The target, a NUDIX hydrolase from Desulfobulbaceae: MAAGGLIERGQGVSLRIAVIHRRRYHNDWSLPKGKQDPGENLMETARREIYEETGCRVQLNGFAGCIQYFVEETPKVVLYWKMLEINSINIFKPSSEVAKLDWLTPAEALQRLTYEDEKELLSRVYHTSLADPSTKHSSNQFPAALPSLPLTK

The starting design, a 70-residue minibinder with three helices: NASRAEALVRELEKVLQEILESPGEFDPEELAEIFREIQEILKRNRNSKSPRARVIMEYLEELIEILERR

Computed backbone of the complex, before any changes:
């Protein structure tokens, strides 16, 4: 399991998101994400990996979506959150794994991203977000309990 | 490839179990979105022969109905 994020700056036409250039493979432009460490939940993984890869300290600002792919026979599942920077002093420093960080509009990111599944995620998230979803407070009644996951084969 | 499909079902089950261990960290709309994403992944892999995938699909449908009920 892995987690990543859409780090957002601005709104509407001024919206920019973080896209990184990874040093592995030539021409690897992708969304920041990373593998869960032992003892983390996925939200902790998302915040840690974003900081490690971008230098950004963030708060989560809603679930964005999920990407699934295979590396050979191994399934990979990545959960993404929308994110806001907690402060304005975040400084990107190139590392052995990440060479560059660019702040791109959703349209620019669609052109820049290497992987089709990440482009599809972007289209789903920002194609509808131009209509500014008015979902505000969950007004309410969380059910008293969810049923347990069945253990049968 | 059936073994890839079975491995994917196991990975998705781990994701689901983690979410269910701390459901209060999500609002009901986030939970419903996560559960729908898992359903879509399972649907894309419908060639899986896993009975477990069918159980998970039915369970997710029930969860989403509960979360969207008023």

The binder's first helix lies across target V77 and L79, reaching from F70 and E73 at one end to Q36 and L42 at the other. Its second helix meets target F63, C66 and Q68, and its third holds the target's proline-rich tail, from P143 to T152. All structures and binding effects here are computed rather than measured, so they may be mistaken. Each mutant is built on and compared with the baseline, the best design so far.

The first mutant carries N1H, L20A, Y59D and R70T, and predicted affinity falls. Binder Y59 lies along target residues P147 to P150 and hydrogen-bonds to their backbone, whereas the short, charged aspartate keeps no lasting contact. Binder H1 also lacks N1's hydrogen bond to target E73, so the cost may be shared.

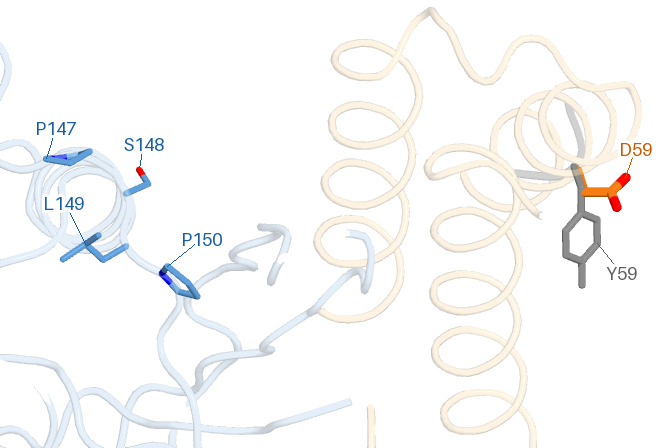
Y59D beside target P147 to P150, with the old side chain gray, the new one orange and target residues blue. Dashes in these pictures mark polar contacts in a single prediction; the text counts only contacts that most of the models share.

With A7V, P28A, I34Y and R52F, predicted binding is much weaker. In the baseline, binder A7 touches target P75, I34 touches target F63, and R52 hydrogen-bonds to the tail's backbone, which a phenylalanine side chain cannot do. The mutant cannot be placed reliably on the target, leaving the cause uncertain.

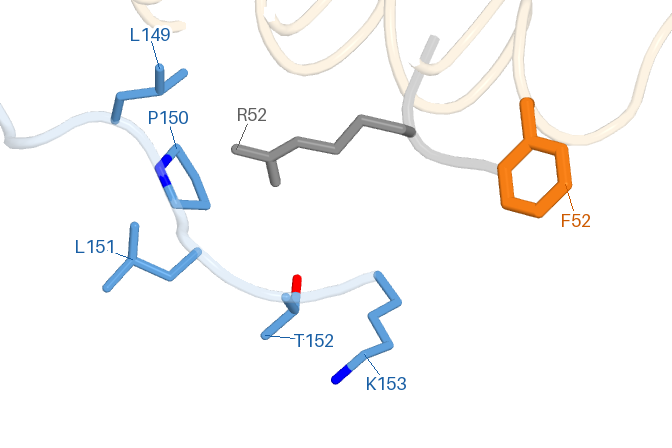
R52F overlaid on the baseline pose, near target L149 to K153.

L20Y, P28H, I34L and I66A are predicted to diminish binding sharply. Binder H28 gains a hydrogen bond to the backbone of target Q141, and Y20 reaches target L146. However, A66 loses target P147, and binder L12 leaves target V77. The new contacts apparently do not make up for the lost packing.

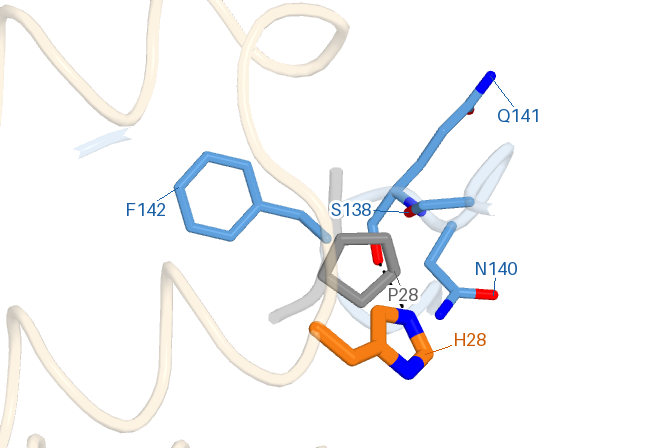
P28H with target S138, N140, Q141 and F142.

With V15I and F26L, predicted affinity rises. Binder I15 keeps valine's partners, target M1, V77 and L79, and its extra carbon may fill that hydrophobic patch better. Binder L26, in the loop after the first helix, keeps target M43 and adds W81. Either could be responsible, and both enter the baseline.

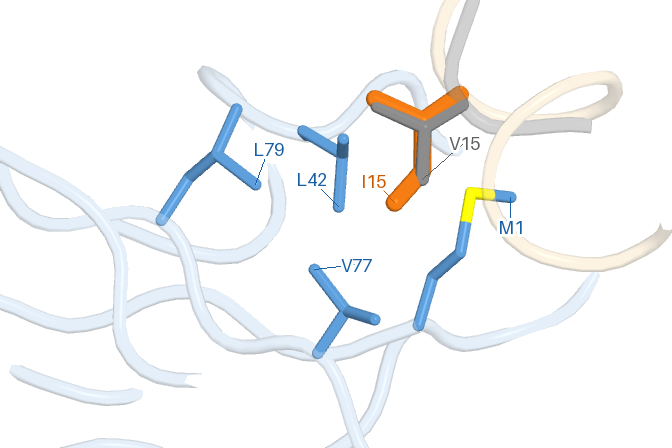
V15I among target M1, L42, V77 and L79.

Pairing E18F with E37D makes predicted binding weaker. Binder E18 hydrogen-bonds to target Q36 and the backbone of L42; phenylalanine occupies the same spot but makes neither bond. Binder D37 keeps the bond to target C66 while losing touch with F63. The missing hydrogen bonds are a plausible cause.

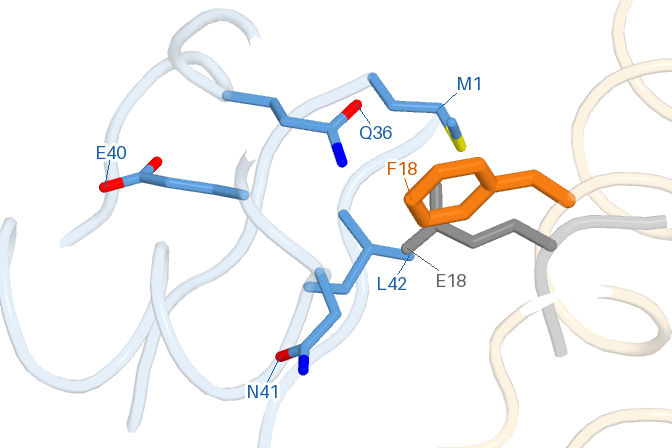
E18F near target Q36, N41 and L42.

S22N, P23A, E33G and E37D together are predicted to boost binding. Binder S22 only grazes target N41, whereas N22 hydrogen-bonds to it and rests against target M43. Binder D37 forms a salt bridge with target R124 that the baseline lacks. These gains seem to outweigh A23's loss of target F142 and G33's reduced contact with target F63. All four are carried forward. E37D has now accompanied both a fall and a rise, so its own contribution is unclear.

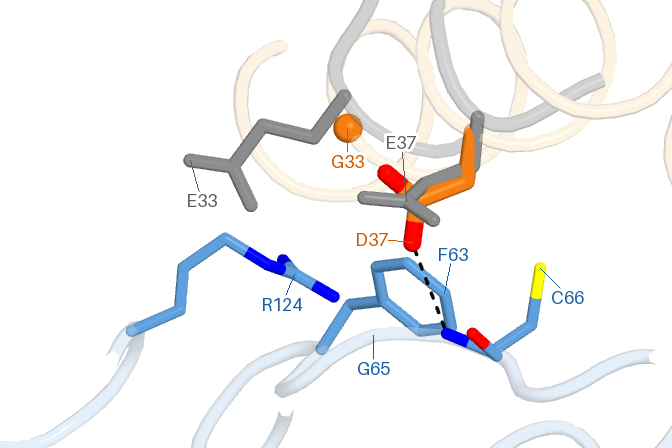
E37D and E33G with target F63, G65, C66 and R124.

For R4Q, L12F, N22E and P28S, predicted affinity falls steeply. Neutral Q4 cannot keep arginine's salt bridge to target E73, and binder E22 gives up both the hydrogen bond to target N41 and the contact with M43. This probably loosens both ends of the first helix.

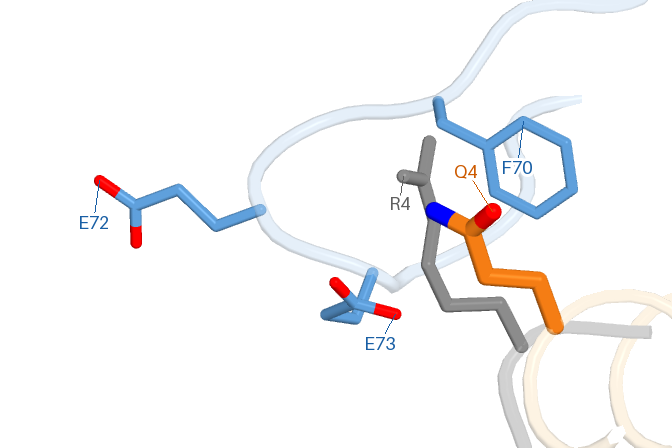
R4Q beside target F70, E72 and E73.

Combining L8Y, I15Y, E18L and L67N leaves predicted binding far weaker, with no dependable model of the complex. Binder L8 normally nestles against target Q68, F70 and P75, and I15 against target V77 and L79. Tyrosines may be too bulky there, while leucine cannot supply E18's hydrogen bonds.

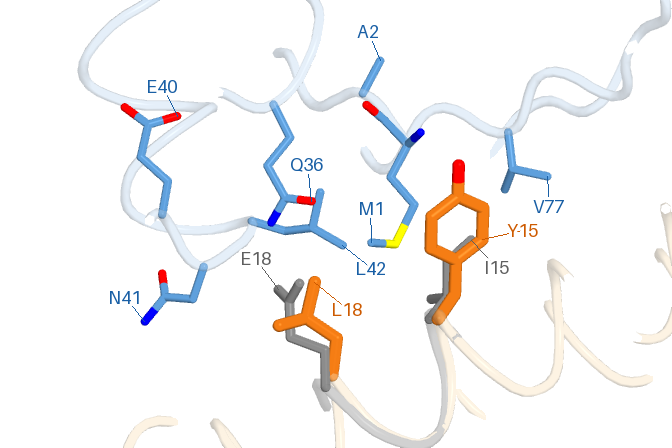
I15Y and E18L overlaid on the baseline pose, near target M1, Q36, L42 and V77.

A7K with R46K leaves predicted affinity about the same. Binder K7 touches target P75 as alanine does, and loop position 46 stays clear of the target with either residue. The baseline is kept.

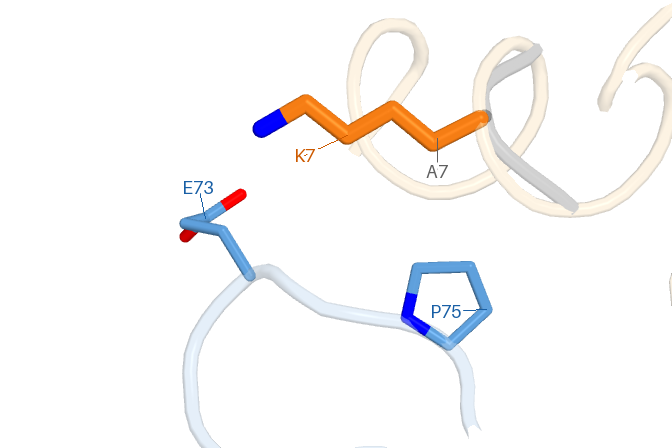
A7K beside target E73 and P75.

When A7K comes with K14R instead, predicted binding is again essentially unchanged, and neither is adopted. Binder R14 makes fuller contact with target M1, while binder D37 loses its salt bridge to target R124. The effects may cancel, or both may be small.

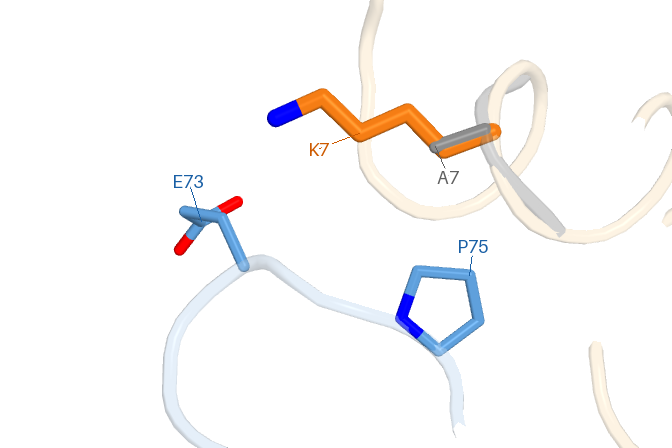
A7K in this mutant, with target E73 and P75.

E30R and V55L are predicted to diminish binding greatly, and no trustworthy pose emerges. Binder E30, on the second helix, hydrogen-bonds to target W81 and the backbone of F63. Arginine donates hydrogen bonds where glutamate accepts them, a likely mismatch, though the larger L55 could also crowd target P150 and T152.

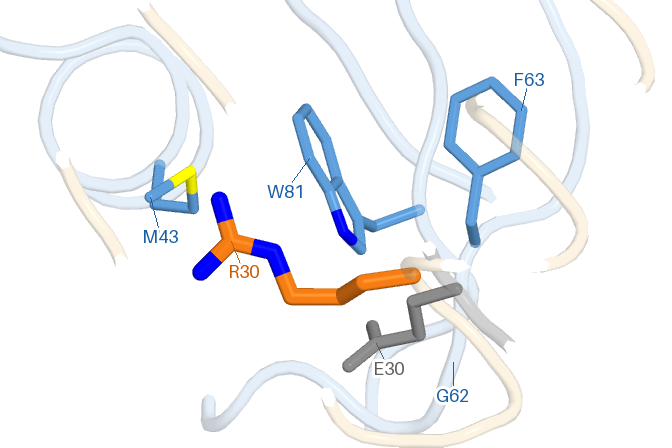
E30R overlaid on the baseline pose, with target M43, G62, F63 and W81.

With L8M, I41T, Y59T and L63Y, predicted affinity falls a long way. Binder M8 and T41 keep their predecessors' partners, but T59 loses tyrosine's hydrogen bonds to target P147 and L149. Binder Y63 takes over those bonds, which suggests that they alone are not enough. Binder R52 also loses its hold on the tail.

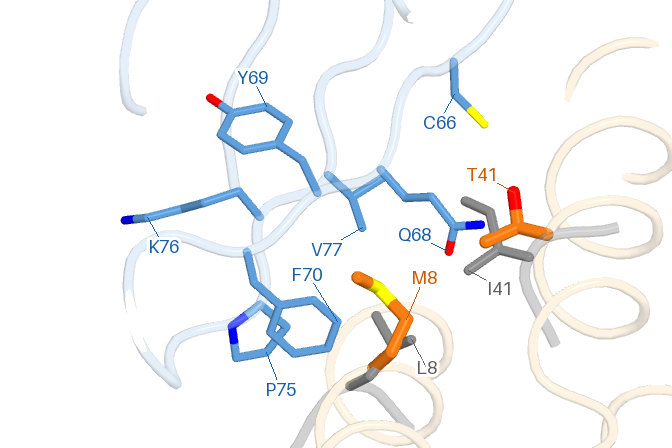
L8M and I41T near target Q68, F70 and P75.

The mutant bearing K14R, E18Y, E29R and F35Y has much weaker predicted binding. Binder Y18 preserves the hydrogen bonds to target Q36 and L42, but its bulk may displace the helix, since binder L12 and I15 lose target V77 and L79, respectively. Binder Y35 also loses phenylalanine's contact with target L146.

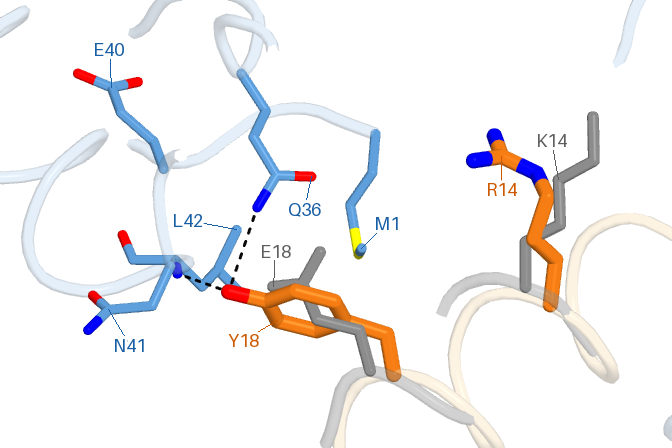
E18Y and K14R with target M1, Q36, N41 and L42.

E11L, L16N, I19V and E29M are predicted to diminish binding. Binder L11 trades a hydrogen bond to the backbone of target M1 for broader packing, while polar N16 lets go of target L149 and the smaller V19 no longer brushes target L79. The added packing seems insufficient to cover these losses.

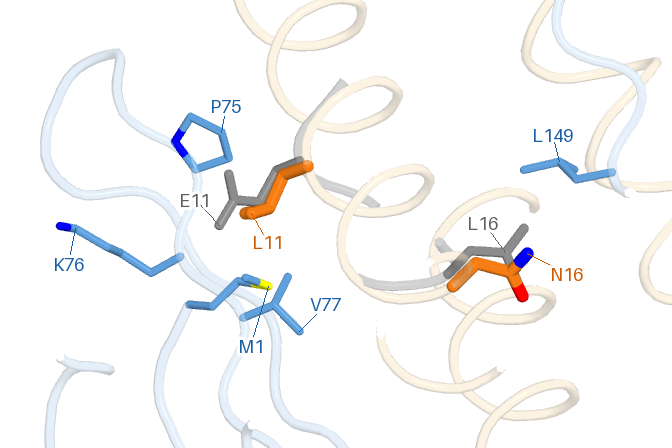
E11L and L16N with target M1, P75, V77 and L149.

With E29H and F35Y, predicted affinity falls. Binder position 29 loses only a glancing contact with target H137, but Y35 draws back from target L146, and binder L26 loses target W81. The added hydroxyl may suit this nonpolar spot poorly.

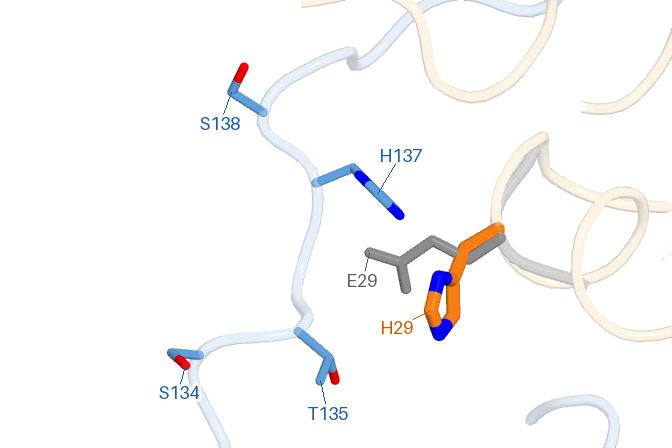
E29H near target S134, T135, H137 and S138.

E13R, L26R, E29P and F35Y make predicted binding far weaker, and the binder's placement becomes uncertain. Binder R26 would put a charge where leucine meets target M43 and W81, and proline could disturb the second helix, but neither explanation can be checked against contacts.

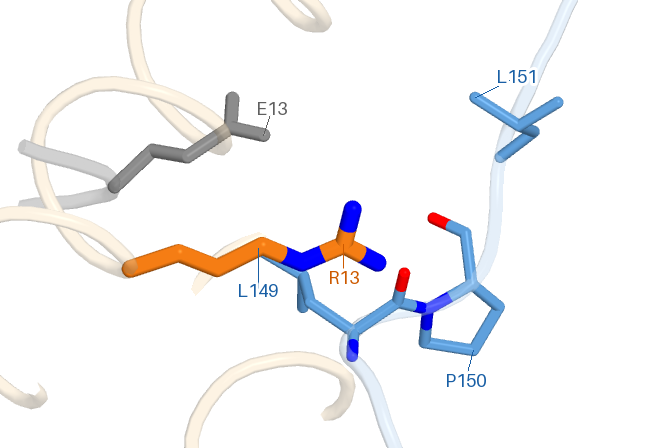
E13R overlaid on the baseline pose, beside target L149, P150 and L151.

The best design overall carries V15I, S22N, P23A, F26L, E33G and E37D, and its predicted binding is stronger than the starting design's: NASRAEALVRELEKILQEILENAGELDPEELAGIFRDIQEILKRNRNSKSPRARVIMEYLEELIEILERR

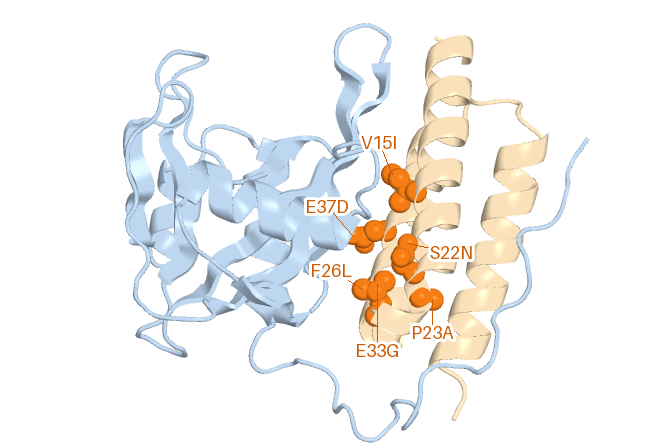
The final complex, with the target pale blue, the binder pale orange and the mutated side chains as orange spheres.

Against this target, the predictions favor medium-sized hydrophobic side chains on the central surface: binder L8, L12 and I15 over target F70, V77 and L79, and binder L26 against target M43 and W81. Around them, they favor matched polar partners: binder R4 with target E73, E18 with target Q36, N22 with target N41, E30 with target W81, and D37 with target C66 and R124. The target's tail appears to want nonpolar packing from binder L16, F35, L63 and I66, plus backbone hydrogen bonds from R52 and Y59. Binder positions 7, 14 and 46 tolerate the basic residues tried.

Because the mutations came in groups, advice on single positions remains an inference. The predictions argue against aromatic rings at binder positions 15 and 18, arginine at 26 or 30, tyrosine at 35, and small side chains at 59 or 66.